# Editing a nanobody against Mycobacterium tuberculosis RelA

Target, from the bifunctional (p)ppGpp synthase/hydrolase RelA: MRSQPDRTVDVTWAPTGQSVFLVNIQVEALDRARLLSDVTRTLSDQHVNILSAAVHTTRDRIAYSRFTFEMADPSHLDSVLQSVRGISGVYDVYRVTNL

Starting nanobody (VHH): QVQLVESGGGLVQAGGSLRLSCAASGFLVSKYMMHWYRQAPGKEREWVAAITSRSGKTHYADSVKGRFTISRDNAKNTVYLQMNSLKPEDTAVYYCNVKIMTLSGGLDTYWGQGTQVTVSS

The site lay mainly on the target's strands, around E28, H56, T58, I62, Y64, R66, Y91, D92 and Y94, with helix residue R85 and loop residues D60, N98 and L99 also taking part. Numbering is sequential along each chain, not an antibody scheme, and all edits are to the binder.

All structures and binding effects here came from computation, not experiment. Each variant was built on, and compared with, the best design so far, called the current lead.

## 1. T52H and S53I

When introduced into the starting binder, T52H and S53I in CDR2 were predicted to impair binding. Both added bulk and removed a hydroxyl, but neither the start nor this variant could be placed reliably on the target, so no contacts explain the result.

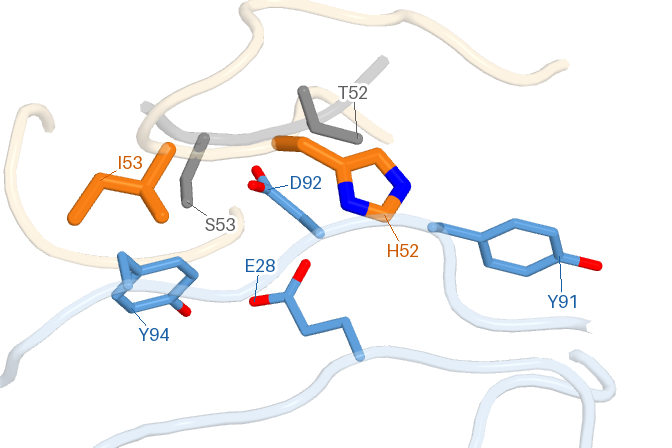
T52H and S53I with target E28, Y91, D92 and Y94; close-ups show old side chains in gray, new ones in orange and target residues in blue. The close-ups each come from a single predicted structure, whose polar contacts are dashed; some don't hold up in repeat predictions, and the text doesn't count them.

## 2. H35M and T52K

H35M in CDR1 and T52K in CDR2, applied together, yielded a looser predicted binder. Both put long, flexible side chains in place of more compact polar ones. The binding geometry remained uncertain, leaving the cause open, and the starting design stayed the current lead.

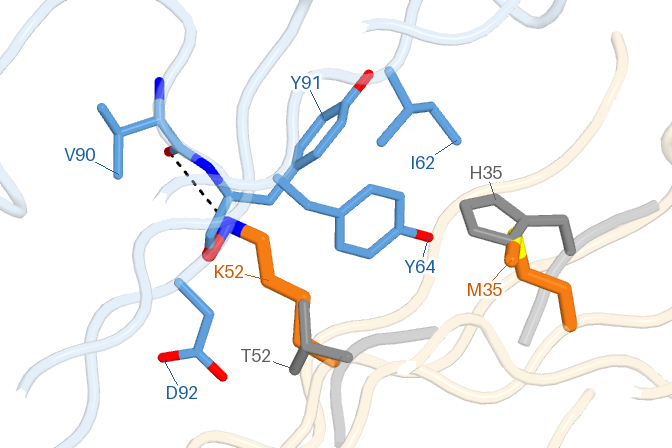
T52K and H35M with target I62, Y64, V90, Y91 and D92.

## 3. T52S and L103Y

T52S and L103Y probably improved binding, according to the prediction, and were carried forward. A well-defined pose now emerged. Binder S52 hydrogen-bonded to the backbone of target Y91 and rested against target D92, while in CDR3 the Y103 backbone hydrogen-bonded to target R66. Losing threonine's methyl may have let CDR2 sit closer, though either edit could have driven the gain.

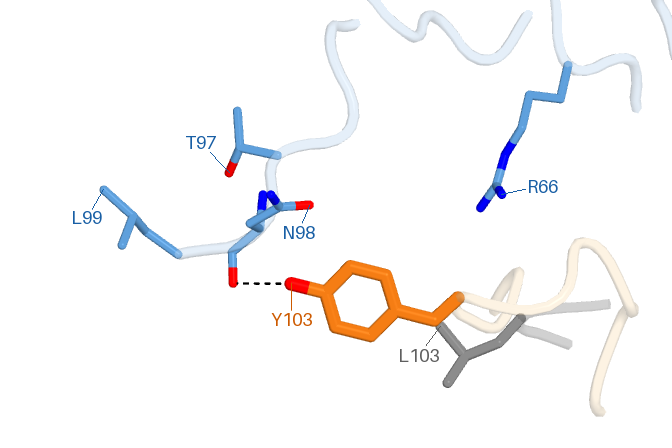
L103Y with target R66, T97, N98 and L99.

## 4. S55E and K99E

The sequence containing S55E and K99E bound more loosely in the model, with no dependable pose. In the current lead, binder S55 had grazed target Y91 and D92, and binder K99 had lain against target T58 and Y64. The new acids may have been repelled by target D92 and D60, respectively.

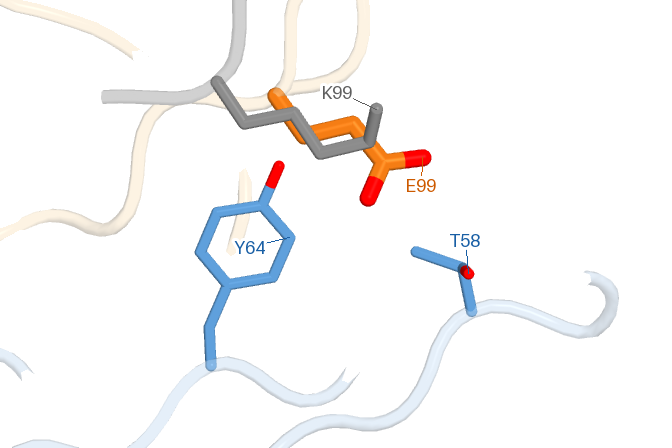
K99E with target T58 and Y64.

## 5. S55D

The modelled interface after S55D was plausibly less stable. Serine's light contact with target Y91 and D92 gave way to an unresolved pose. This edit stood alone, so an acid here was enough to hurt, perhaps by putting one carboxylate beside another.

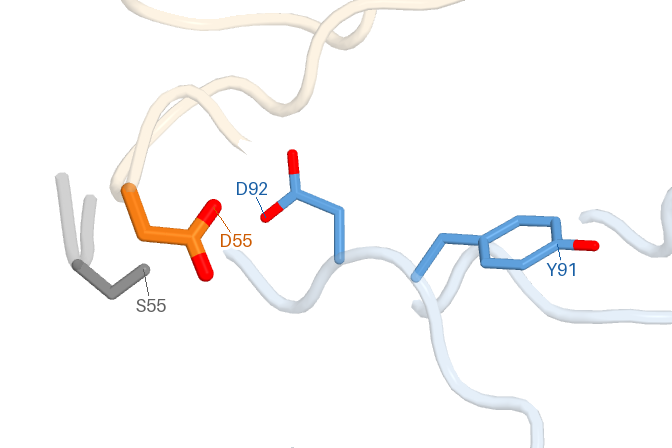
S55D with target Y91 and D92.

## 6. S53G, G105S and L107P

The S53G, G105S and L107P variant was expected to bind less tightly than the current lead, and its placement became uncertain. Binder S53 had hydrogen-bonded to target D92 through side chain and backbone. In CDR3, the G105 backbone had bonded to target H56, and L107 had covered target H56 and Y64. Removing the hydroxyl, replacing a flexible glycine or imposing proline's rigid backbone could each have disturbed this arrangement.

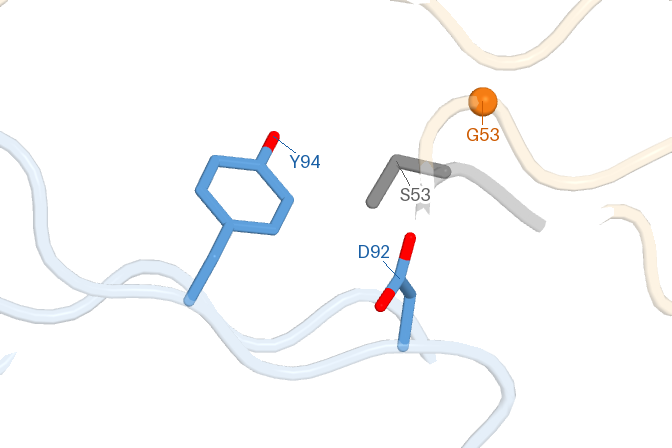
S53G with target D92 and Y94.

## 7. G105A and L107V

When introduced into the current lead, G105A and L107V impaired predicted binding, again leaving no reliable pose. Even these modest changes mattered as a pair. Alanine may have hindered the backbone bond to target H56, or the shorter valine may have failed to reach target H56 and Y64.

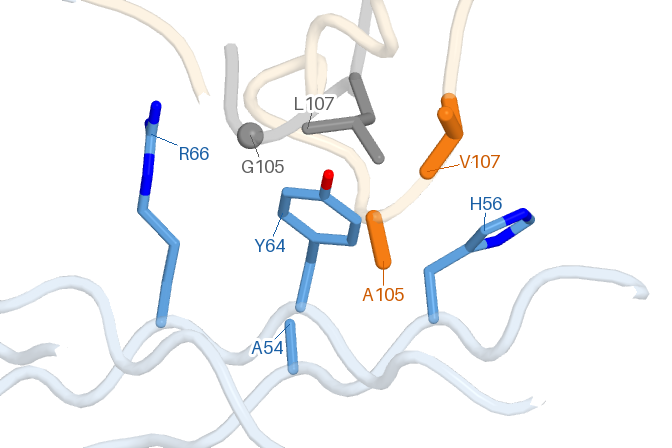
L107V and G105A with target A54, H56, Y64 and R66.

## 8. S55R

S55R yielded a tighter predicted binder and became the current lead. Where serine had only brushed the surface, arginine packed against target R85 and D92, hydrogen-bonded to the target Y91 backbone, and bonded to target D92 through its own backbone. The added reach apparently outweighed the like charge of target R85.

Other binder residues shifted too. S52 traded its bond to the target Y91 backbone for one to D92, S53 lost its side-chain bond to target D92 but gained a backbone bond to E28, and M33 reached target I62.

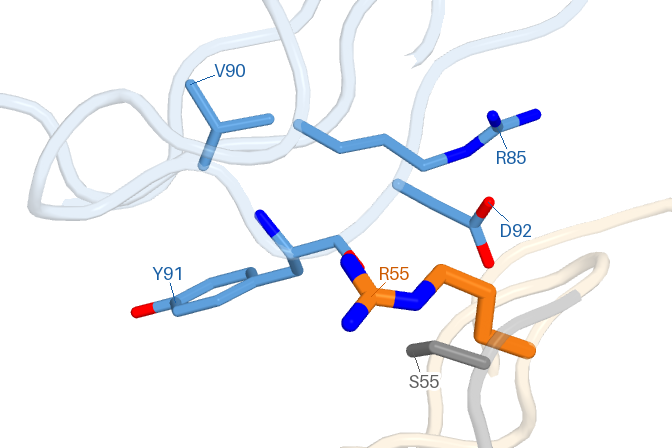
S55R with target R85, V90, Y91 and D92.

## 9. K57S and K99Y

By prediction, K57S and K99Y probably improved binding, and both were kept. Binder K57 had leaned on target Y91, whereas serine hydrogen-bonded to that residue's backbone. Binder Y99 covered target T58 and Y64 as lysine had, but with a broad, rigid ring that may fit better. The two effects were not separated. Elsewhere in the binder, framework W47 replaced M33 against target I62, and R54 stopped packing on target D92.

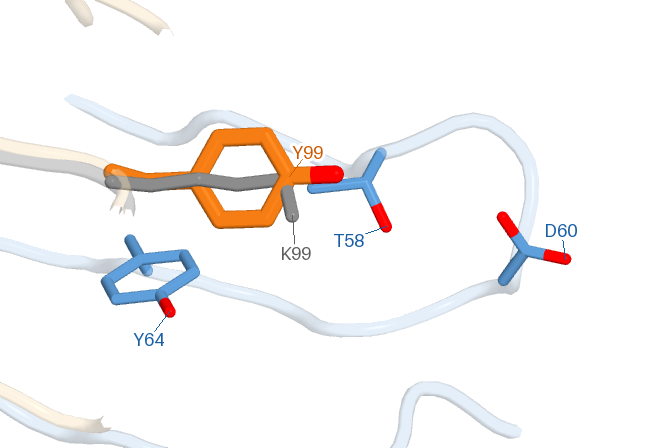
K99Y with target T58, D60 and Y64.

## 10. S53L and M101A

The sequence containing S53L and M101A was predicted to bind far more loosely and had no trustworthy pose. Binder S53 had hydrogen-bonded to target E28 and Y94, which leucine's side chain cannot do. Binder M101 had stretched across target Y64, S65 and R66, beyond alanine's reach. Weakening CDR2 and CDR3 together may explain the size of the drop.

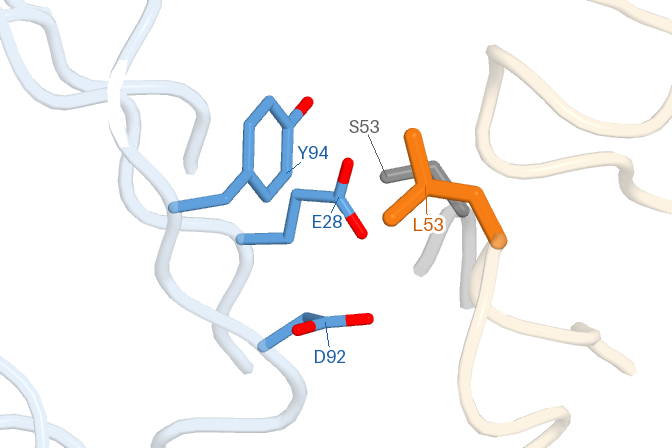
S53L, overlaid on the current lead's pose, with target E28, D92 and Y94.

## 11. H35A, S53T and Y103D

After H35A, S53T and Y103D, the computed interface was plausibly less stable. Binder A35 lost histidine's hydrogen bond to target Y64 and most of its contact with I62. Binder T53 kept the bonds to target E28, but not the one to Y94. Binder D103 gave up tyrosine's packing and hydrogen bond with target L99, and neighbouring T102 lost its backbone bond to target R66. New contacts, including a salt bridge from binder R45 to target D60, evidently did not compensate.

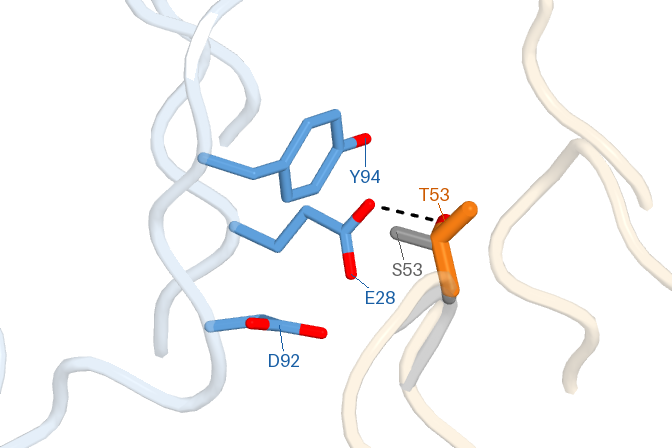
S53T with target E28, D92 and Y94.

## 12. R54Q and S57Q

The R54Q and S57Q variant was expected to bind less tightly than the current lead. Binder Q54 preserved the backbone bond to target D92 and the packing on Y94, and added packing on D92. Binder Q57, however, only skimmed target V90 and Y91, and both it and binder R55 lost their bonds to the target Y91 backbone. That suggests glutamine was too long for position 57, though the edit was not tested alone.

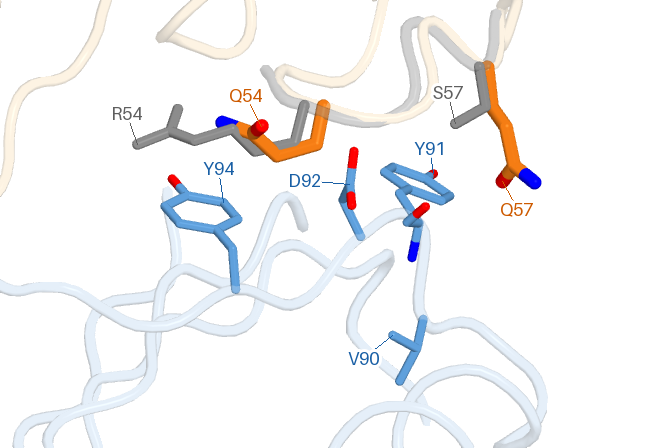
R54Q and S57Q with target V90, Y91, D92 and Y94.

## 13. R55W

When introduced alone, R55W had essentially no effect on predicted binding and was not kept. Tryptophan retained the packing on target R85 and D92 and the backbone bond to D92. It gave up the bond to target Y91, but removed the like-charge pairing and reached target V93, while binder M33 and M101 picked up contacts. These changes may have cancelled out.

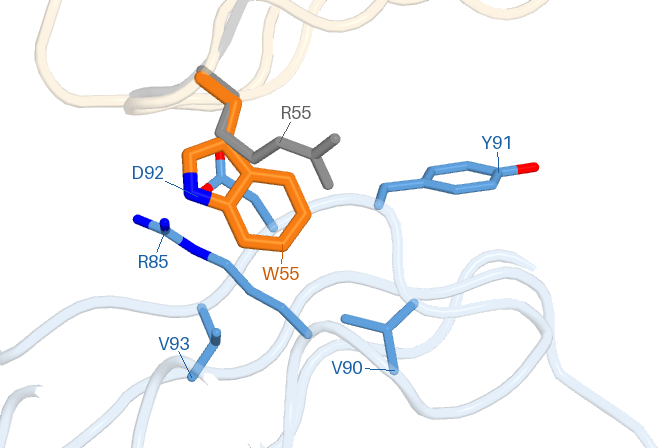
R55W with target R85, V90, Y91, D92 and V93.

## 14. Y99Q

Y99Q yielded a looser predicted binder. Glutamine still touched target Y64 and added a hydrogen bond to it, but lost tyrosine's contact with target T58. Binder M101 gained contact with target H56. Covering the T58 and Y64 patch seemingly mattered more than either addition.

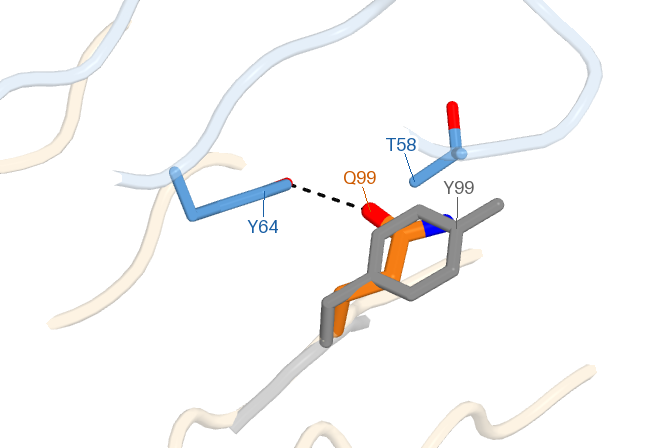
Y99Q with target T58 and Y64.

## 15. R54K and L107M

In the model, R54K and L107M probably impaired binding. Binder K54 still engaged target D92 and Y94, and M107 still packed on target H56 and Y64, so the edited positions offered little explanation. The visible losses lay elsewhere: binder R55's bond to the target Y91 backbone, and binder M101's contact with target S65.

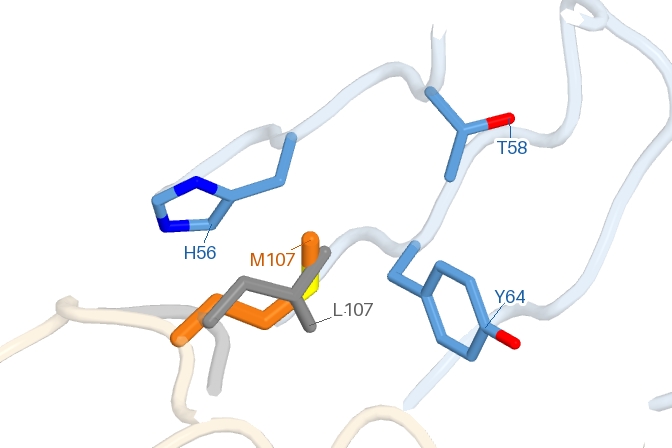
L107M with target H56, T58 and Y64.

## 16. T109E

The sequence containing T109E bound with about the same predicted tightness, and the current lead stood. Neither side chain at this CDR3 position made lasting contact with the target, which probably explains why an acid was tolerated.

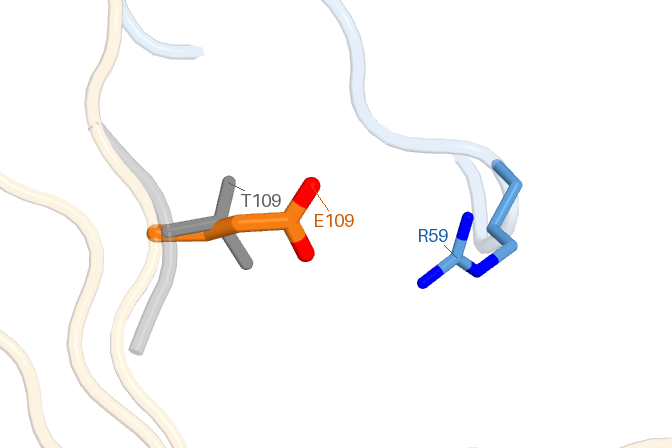
T109E with target R59.

## 17. R55Q

The modelled interface after R55Q was plausibly as stable as before, and the edit was not adopted. Glutamine kept the packing on target R85 and D92 and the backbone bond to D92, shedding both the like-charge pairing and the bond to target Y91. Binder M101 also reached target H56. With arginine, tryptophan and glutamine about level, reach seemed more important here than positive charge.

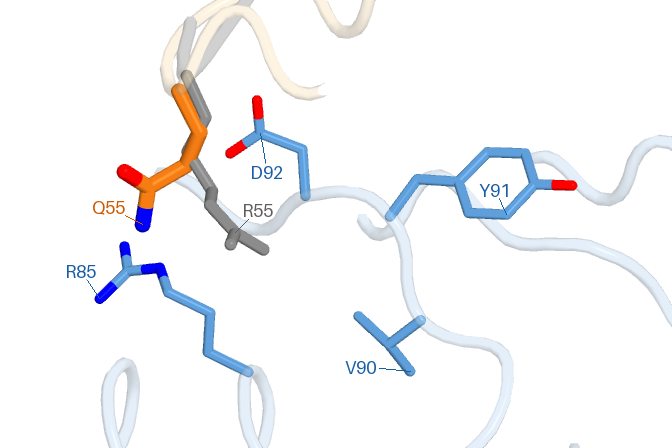
R55Q with target R85, V90, Y91 and D92.

## 18. Y32H, R54Y and R55W

The Y32H, R54Y and R55W variant was expected to bind more tightly than the current lead, and replaced it. Binder position 32 in CDR1 stayed off the target. Binder Y54 kept the backbone bond to target D92 and the packing on Y94, now ring against ring. Binder W55 packed on target R85 and D92 and kept its backbone bond, without arginine's like charge or its bond to target Y91. Since R55W alone had been neutral, the gain probably involved the other edits or the combination. Aromatic packing by Y54 is one possible reason.

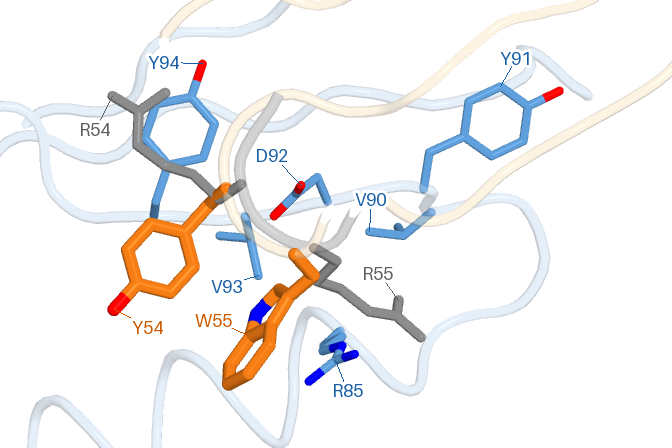
R55W and R54Y with target R85, V90, Y91, D92, V93 and Y94.

## The resulting design

Variant 18 was the best overall, with a confidently modelled interface and far better predicted binding than the start. It carried Y32H, T52S, R54Y, S55W, K57S, K99Y and L103Y.

Final sequence: QVQLVESGGGLVQAGGSLRLSCAASGFLVSKHMMHWYRQAPGKEREWVAAISSYWGSTHYADSVKGRFTISRDNAKNTVYLQMNSLKPEDTAVYYCNVYIMTYSGGLDTYWGQGTQVTVSS

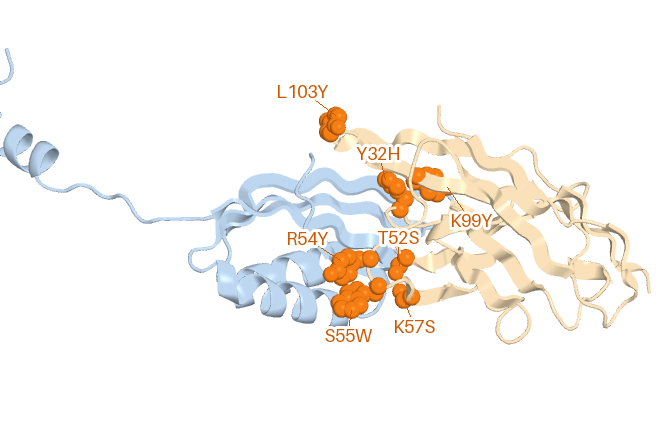
The whole final complex, with the target in pale blue, the binder in pale orange and side chains that differ from the start as orange spheres.

## What this target wants from a binder

In CDR2, the predictions favor small hydroxyl side chains at binder positions 52, 53 and 57, hydrogen-bonding to target D92, to E28 and Y94, and to the Y91 backbone, respectively. Binder positions 54 and 55 hold target D92 through their backbones and have room for large side chains: tyrosine at 54 against target Y94, and tryptophan, arginine or glutamine at 55 against target R85 and D92.

Around target Y64, the predictions favor broad aromatic and hydrophobic cover from binder M33, Y99, M101 and L107, with binder H35 supplying a hydrogen bond and W47 covering target D60 and I62. The CDR3 backbone adds bonds from T102 and Y103 to target R66, and from G105 to target H56, while the Y103 ring rests on target N98 and L99.

The clearest things to avoid are an acid at binder position 55 and trading the ring at 99 for glutamine. Replacing binder S53, G105 or L107, enlarging S52 or S57, and trimming H35, M101 or Y103 also look unfavorable, although that evidence comes from combined edits and is less certain for any one position.